Designing a minibinder for a bacterial phosphorylmutase

The target is bacterial carboxyvinyl-carboxyphosphonate phosphorylmutase.

Target sequence: MPFPFLLTARAENLLHGRMDFDDTLRRLVAYAEAGAHVLYAPGLRTREEIIAVVRAVAPRPVNVLMGIGGVTLSVADLSECGVKRISVGSSLARAAFGGLHRAAEEIRNSGTFNYAAQALPFDQLNTLFKD

Starting binder sequence: GLEIVFDFDEKAFLKAMEELTVAFELKDGESPEERKRNIEKTLKKYLKELRDFFKKHFTRISIRRKN

A model of the two together, with the target as the first chain:
């Protein structure tokens, strides 16, 4: 981008109850008023919380963190809430390594190769990497 | 018994994995089909980064007998 620096402002205080959420909301609004281009609060867990943040900082885009346990919101759910970015951190890399780890444990512990039924065929892998 | 050995430069591997992140942009006015295609494009690029990550940091996987 030739001109404006995109600033993402992050509030990390959403860990304890409703009082912490209200404080998080006030912080994100203050960040938006200070010129943040994207607003981000890891720890938003419910549709209601996300909608409240999106409305409060509109029209500024909101980023949410997915790929953590205990949260079941889908991409479609988040789109309906007005979310503009979904971060998953390193969770996809860790999921891939977890598959390798579980396969290695099967060989070590059971001496079997049943994991191969879940492995992608090489032709399918090639398709994933082609344009 | 038998053991499976993963031979990594552990510090470099863990740092690179932590930095191997991805995010999905949701564009105004996109149809569900357009959103799916955009997500697929992002995932395709990410999978190439993941492939390169394994090539750079994976030196070997072996099975050896333990005394």
């Amino acid at each position: 981008m030739p001109f404006p620096f995109l600033l993402t402002a992050r509030a990390e205080n959403l860990l304890h109850g409703r009082m912490d959420f209200d404080d998080t909301l006030r912080r994100l609004v203050a960040y938006a008023e200070a010129g943040a281009h994207v607003l981000y609060a890891p720890g938003l867990r419910t549709r209601e919380e996300i909608i409240a943040v999106v409305r409060a900082v509109a029209p500024r885009p909101v980023n949410v963190l997915m790929g953590i346990g205990g949260v079941t919101l889908s991409v479609a759910d988040l789109s309906e809430c007005g979310v503009k970015r979904i971060s998953v951190g390193s969770s996809l890399a860790r999921a891939a390594f977890g598959g390798l780890h579980r396969a290695a444990e099967e060989i070590r512990n059971s001496g079997t190769f049943n994991y191969a039924a879940q492995a992608l065929p090489f032709d399918q892998l090639n398709t994933l990497f082609k344009d | 018994g038998l053991e499976i050995v993963f031979d990594f430069d552990e510090k470099a591997f863990l740092k690179a994995m932590e930095e191997l992140t991805v995010a999905f942009e949701l564009k105004d006015g996109e149809s569900p089909e357009e959103r799916k295609r955009n997500i697929e494009k992002t995932l395709k690029k990410y999978l190439k980064e993941l492939r390169d990550f394994f090539k750079k940091h994976f030196t070997r996987i072996s099975i050896r007998r333990k005394n």

All structures and binding outcomes described here are computed predictions, and none is an experimental measurement.

Round 1 applies D28S+I39A+K44R+K48D to the starting binder, which is the initial template, meaning the best design so far. Binder D28 and K48 form salt bridges with target K84 and D131, I39 rests on target V75, and K44 grazes the target's C-terminal end. The variant ranks worse and cannot be placed reliably on the target. Losing both charge pairs could explain this, especially with an aspartate now facing D131.

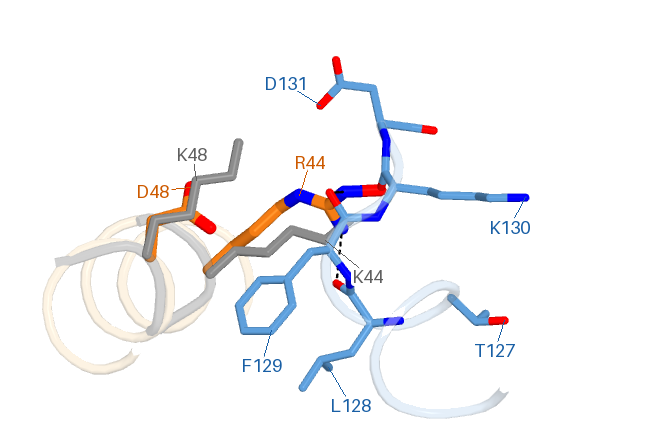
K44R+K48D near target L128, K130 and D131, with old side chains gray, new ones orange and target residues blue. In every panel, a dashed line is a polar contact in that particular model; the text counts only contacts that most of the models share.

Round 2 tries R35Y in the binder's second helix, where arginine lies against target V75 and hydrogen bonds to S79. Predicted affinity decreases. Tyrosine still meets V75, but the hydrogen bond disappears, as does the contact between binder I39 and V75. A flexible polar side chain probably fits here more easily than a rigid ring.

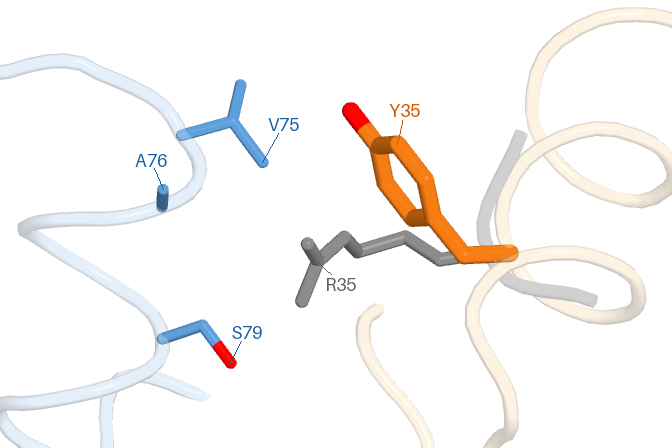
R35Y beside target V75, A76 and S79.

Round 3 makes K44A, shortening a lysine of the same helix that only brushes target L128, K130 and D131. The ranking is about the same, and the template stays. Alanine makes no lasting contact, so the lysine apparently contributes little in this design.

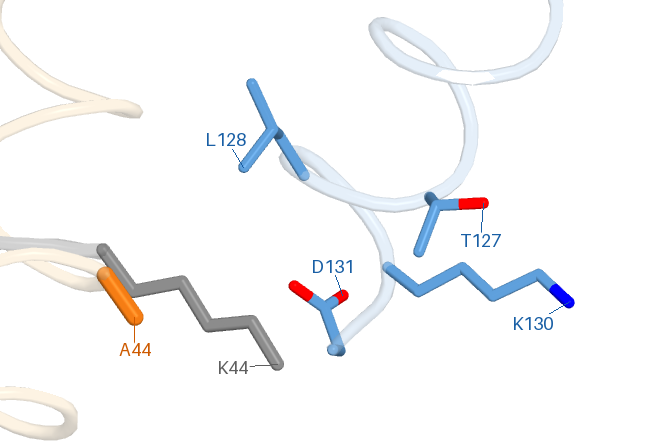
K44A with target T127, L128, K130 and D131.

In round 4, R51Y replaces a second-helix arginine that leans on target F129. Predicted affinity hardly changes, and the mutation is not kept. Tyrosine has no stable target partner, which suggests that this particular contact with F129 is dispensable.

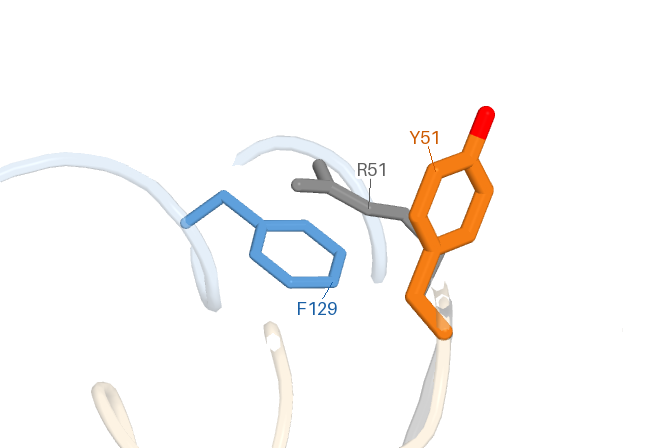
R51Y next to target F129.

Round 5 combines L2A+L20D+E25D+L26N. Binder L2 skims target R108, L20 touches A93, and E25 pairs with R85. Binder L26 nestles among target S79, K84 and I86, with a backbone hydrogen bond to K84. This is a poorer predicted binder, with no dependable bound arrangement. Making two contacting leucines polar is a plausible cost, though the mutations cannot be judged separately.

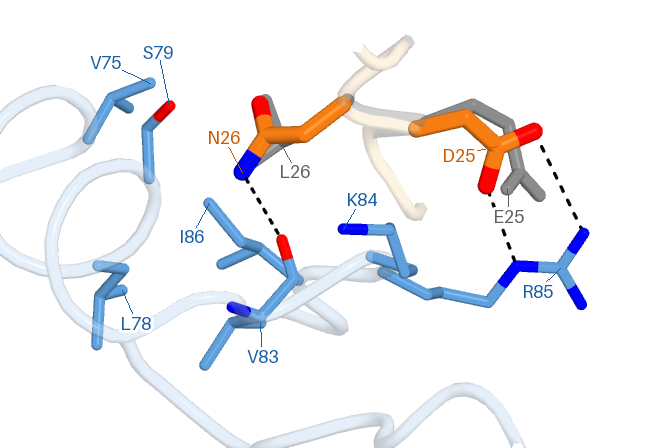
L26N+E25D among target S79, K84, R85 and I86.

Round 6 introduces V22S+L26V+K48G+L50M. V22, in the binder's second strand, makes backbone hydrogen bonds to target V88 and G89. Binder L26 sits against target S79, K84 and I86, K48 pairs with D131, and L50 touches A93. The design ranks worse, and its placement is uncertain. Serine favors strands less than valine does, and glycine loosens helices, so the binder's own structure may suffer.

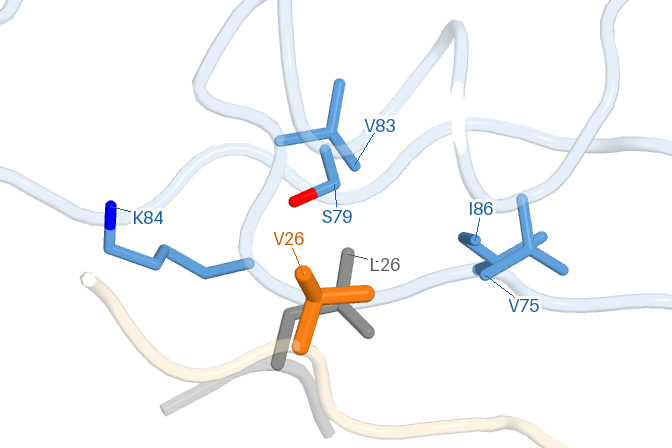
L26V near target V75, S79, K84 and I86.

Round 7 tests F8G, removing a binder loop ring that has no persistent target contact. The variant ranks about level with the template and is set aside. Glycine makes no steady contact either, consistent with a position that matters little here.

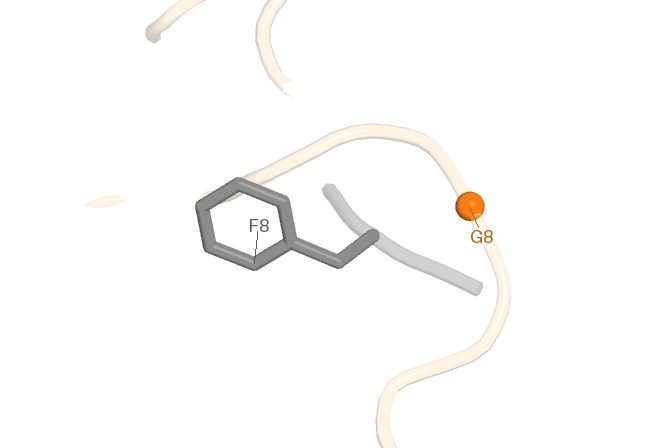
F8G, with the old binder overlaid on the new pose and no target residue close enough to draw.

Round 8 brings E18D+F24K+I39R+K48I. In the second strand, binder F24 bonds to the backbone of target I86 and sets its ring against V88. Binder E18 grazes target S90, I39 meets V75, and K48 pairs with D131. Predicted affinity decreases sharply, and no reliable complex emerges. A likely burden is that lysine and arginine bring charges to nonpolar surfaces, where shedding their surrounding water is costly.

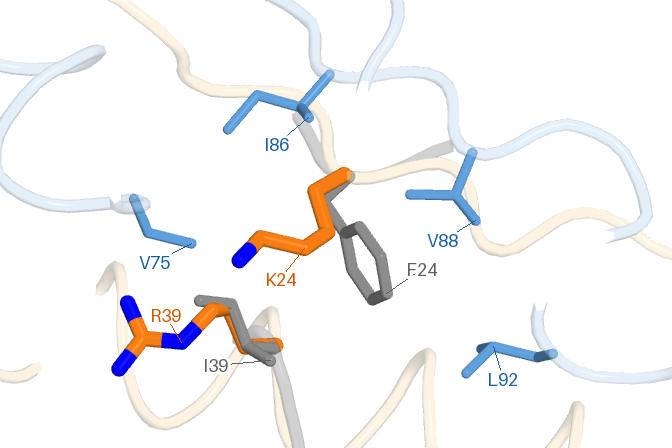
F24K+I39R overlaid on the template's pose, with target V75, I86, V88 and L92.

Round 9 makes I4S+F24E+F54H+F58L. Binder I4 touches target A104 and I107, F24 engages I86 and V88, and F58 lies against F97 and L100. Binder F54 has no regular target partner. The result is a poorer predicted binder whose contacts cannot be assigned with confidence. Three hydrophobic side chains become polar at once, which could harm both interface and fold.

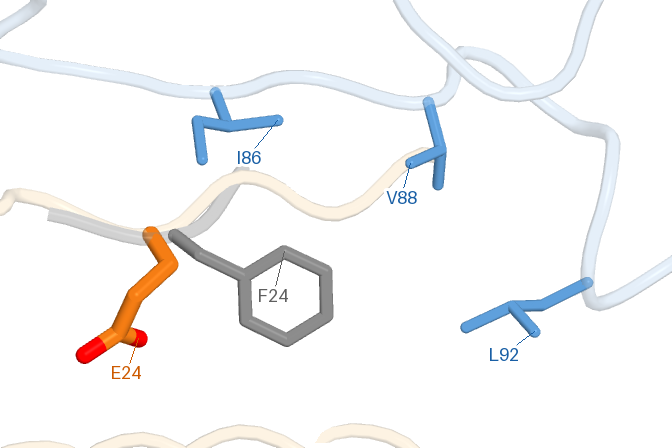
F24E beside target I86, V88 and L92.

Round 10 isolates E25D, at a second-strand glutamate that both lies along target R85 and forms a salt bridge with it. Predicted affinity is essentially unchanged, so the template keeps glutamate. The shorter aspartate gives up the packing but retains the salt bridge, suggesting that the extra length is unnecessary.

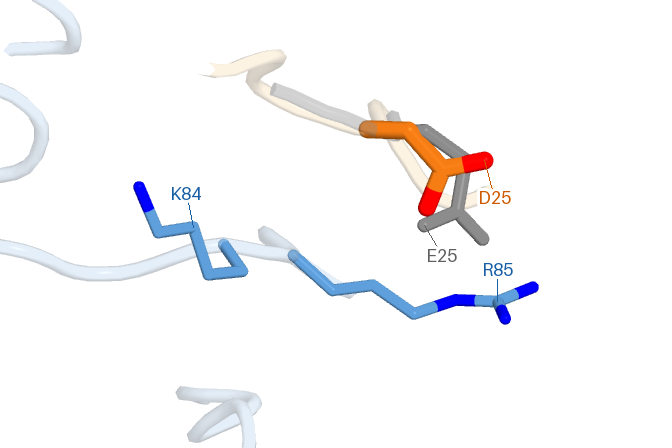
E25D with target K84 and R85.

Round 11 tries R35M+K44N+F54G+F58H. Binder R35 contacts target V75 and S79, and F58 contacts F97 and L100, while binder K44 and F54 have little or no hold on the target. The variant ranks worse, without a trustworthy pose. Methionine cannot reproduce arginine's hydrogen bond, and glycine may destabilize the second helix, but neither explanation is tested alone.

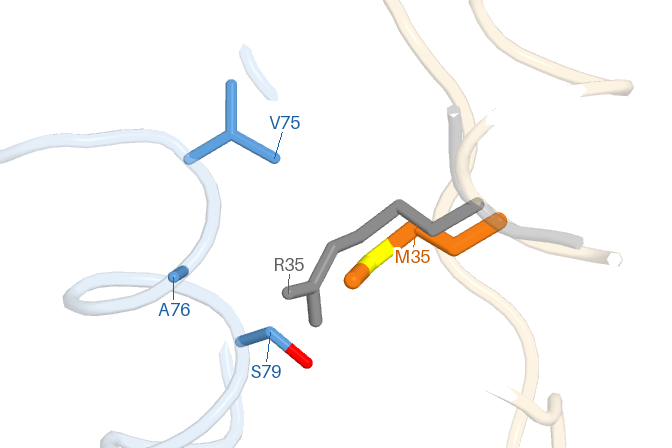
R35M near target V75, A76 and S79.

In round 12, L43P changes a leucine in the middle of the second helix that just reaches target L92. Predicted affinity decreases, and the binder's position becomes uncertain. So light a contact hardly explains the loss. Proline lacks the backbone amide hydrogen that a helix needs, so it probably distorts this support for other interface residues.

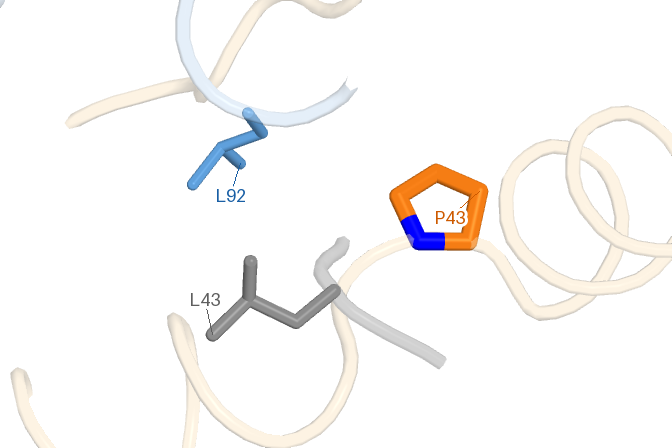
L43P superimposed on the template's pose, beside target L92.

Round 13 combines F8V+F24K+E25T+F54I. Binder F24 engages target I86 and V88, and E25 pairs with R85, whereas binder F8 and F54 make no steady contact. This design ranks far worse and has no convincing placement. It shares F24K with round 8, which casts suspicion on that lysine, although the acidic partner for R85 is also gone.

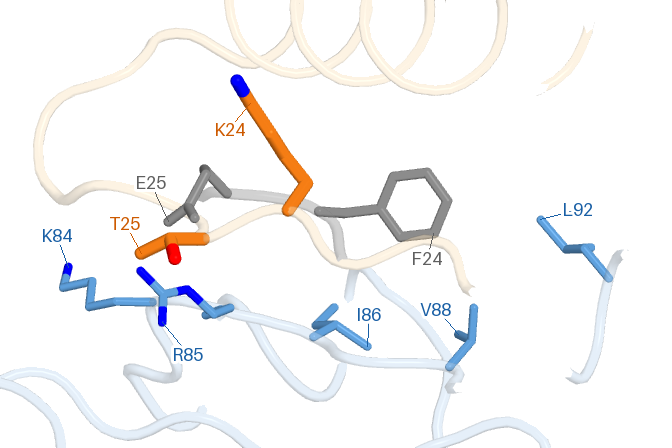
F24K+E25T overlaid on the template's pose, with target R85, I86, V88 and L92.

Round 14 makes F6Y in the first strand, where phenylalanine only brushes target L100 and A104. Predicted affinity increases greatly, and this design becomes the template. Tyrosine settles against target F97 and H101 and hydrogen bonds to H101. Nearby, binder L2 gains packing against target R108, and I4 against E105 and R108. The added hydroxyl seems to anchor the ring, helping the whole strand seat along the target helix.

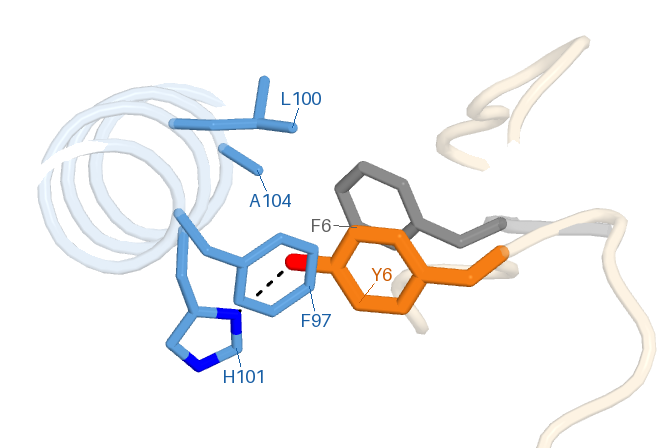
F6Y among target F97, L100, H101 and A104.

Round 15 adds V22S+F24Q+L43I+K44D to the new template. Binder V22 and F24 bond to the target backbone at I86, V88 and G89, and rest on L92 and V88 respectively. Binder L43 grazes target L92, and K44 now hydrogen bonds to the backbone of K130. The variant is a far poorer predicted binder, and its contacts are unresolved. Polar side chains at both strand positions may undo the hydrophobic packing that supports the pairing.

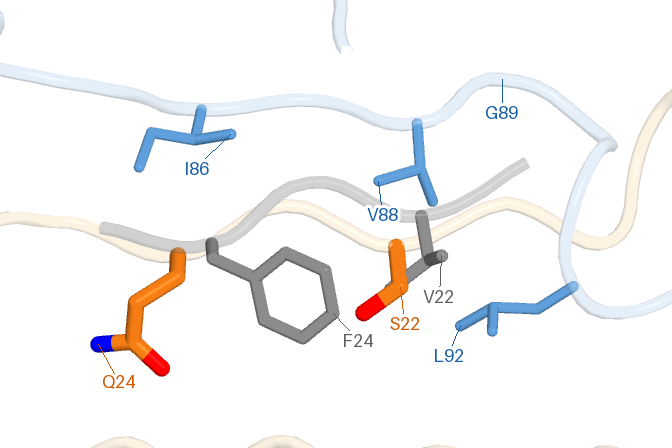
V22S+F24Q with target I86, V88, G89 and L92.

Round 16 tests F24M alone, replacing the ring that rests on target V88 beside the backbone bond to I86. It ranks far worse. Methionine keeps that bond but packs against I86 instead of V88. Binder V22 loses its hydrogen bond to target G89, and K44 its bond to K130, while binder M17 gains contact with target A93. Hydrophobicity alone appears insufficient: the broad, rigid ring may hold the strand in position.

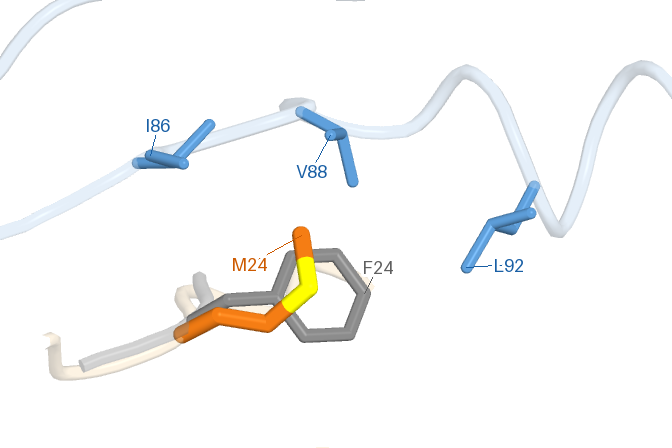
F24M next to target I86, V88 and L92.

Round 17 introduces F8M+A12K+E25D+F58L. In this template, binder F8 touches target F97, E25 pairs with R85, and F58 touches L100, while binder A12 has no stable target contact. The design ranks better and becomes the template. M8 and K12 make no lasting contact, and D25 keeps the salt bridge. Binder L58 meets target F97, and binder F54 gains contacts with A96 and F97. Repacking around F97 may explain the gain, but no single mutation can take the credit. E25D was neutral alone, and both it and F58L appeared in losing combinations, so a group's outcome need not apply to each member.

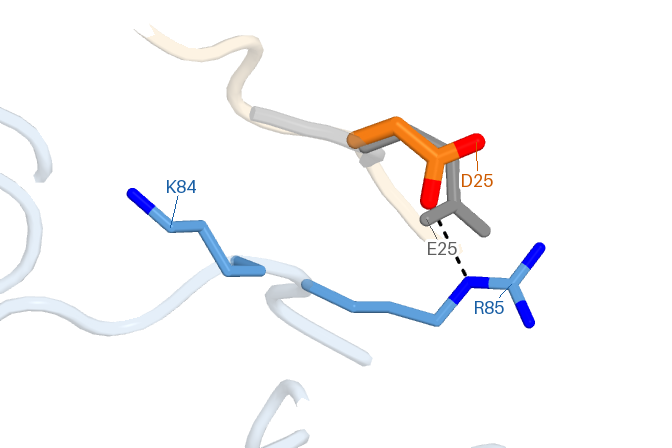
E25D beside target K84 and R85.

The best design overall comes from round 17. It carries F6Y+F8M+A12K+E25D+F58L, ranks far better than the start, and has a confidently predicted interface.

Final binder sequence: GLEIVYDMDEKKFLKAMEELTVAFDLKDGESPEERKRNIEKTLKKYLKELRDFFKKHLTRISIRRKN

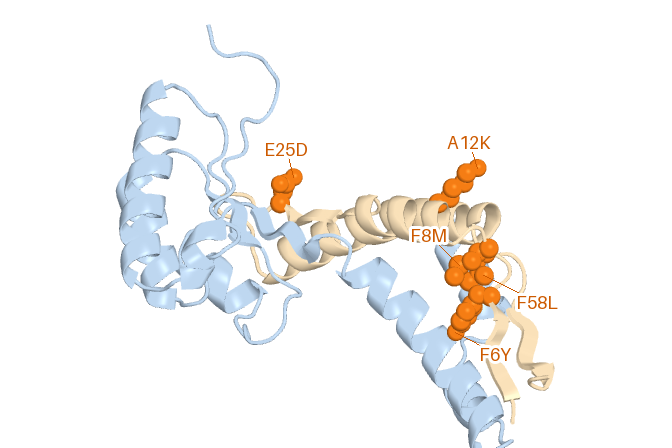
The whole final complex, with the target pale blue, the binder pale orange and side chains that differ from the start as orange spheres.

The predictions favor a binder that pairs its backbone with the target segment from K84 to G89, using V22, F24 and L26. Phenylalanine is preferred at binder position 24, even over methionine. Nonpolar residues at 22 and 26 also look suitable, though that evidence comes from combined mutations. At position 25, either acidic residue can pair with target R85.

Along the target helix from L92 to R108, the predictions favor hydrophobic coverage with a well-placed hydrogen bond. Binder Y6, reaching target H101, is the clearest single gain. Binder L2 and I4 cover the helix end, while F13, M17, F54 and L58 surround target F97. Elsewhere, binder R35 suits target V75 and S79 better than tyrosine does. The salt bridges from binder D28 and K48 remain in the best design, although neither is tested alone.

Binder positions 8, 44 and 51 tolerate the single substitutions tried on the starting design. The predictions argue against proline within the second helix and, less directly, against glycine there or polar and charged replacements for the binder's hydrophobic contacts, above all F24.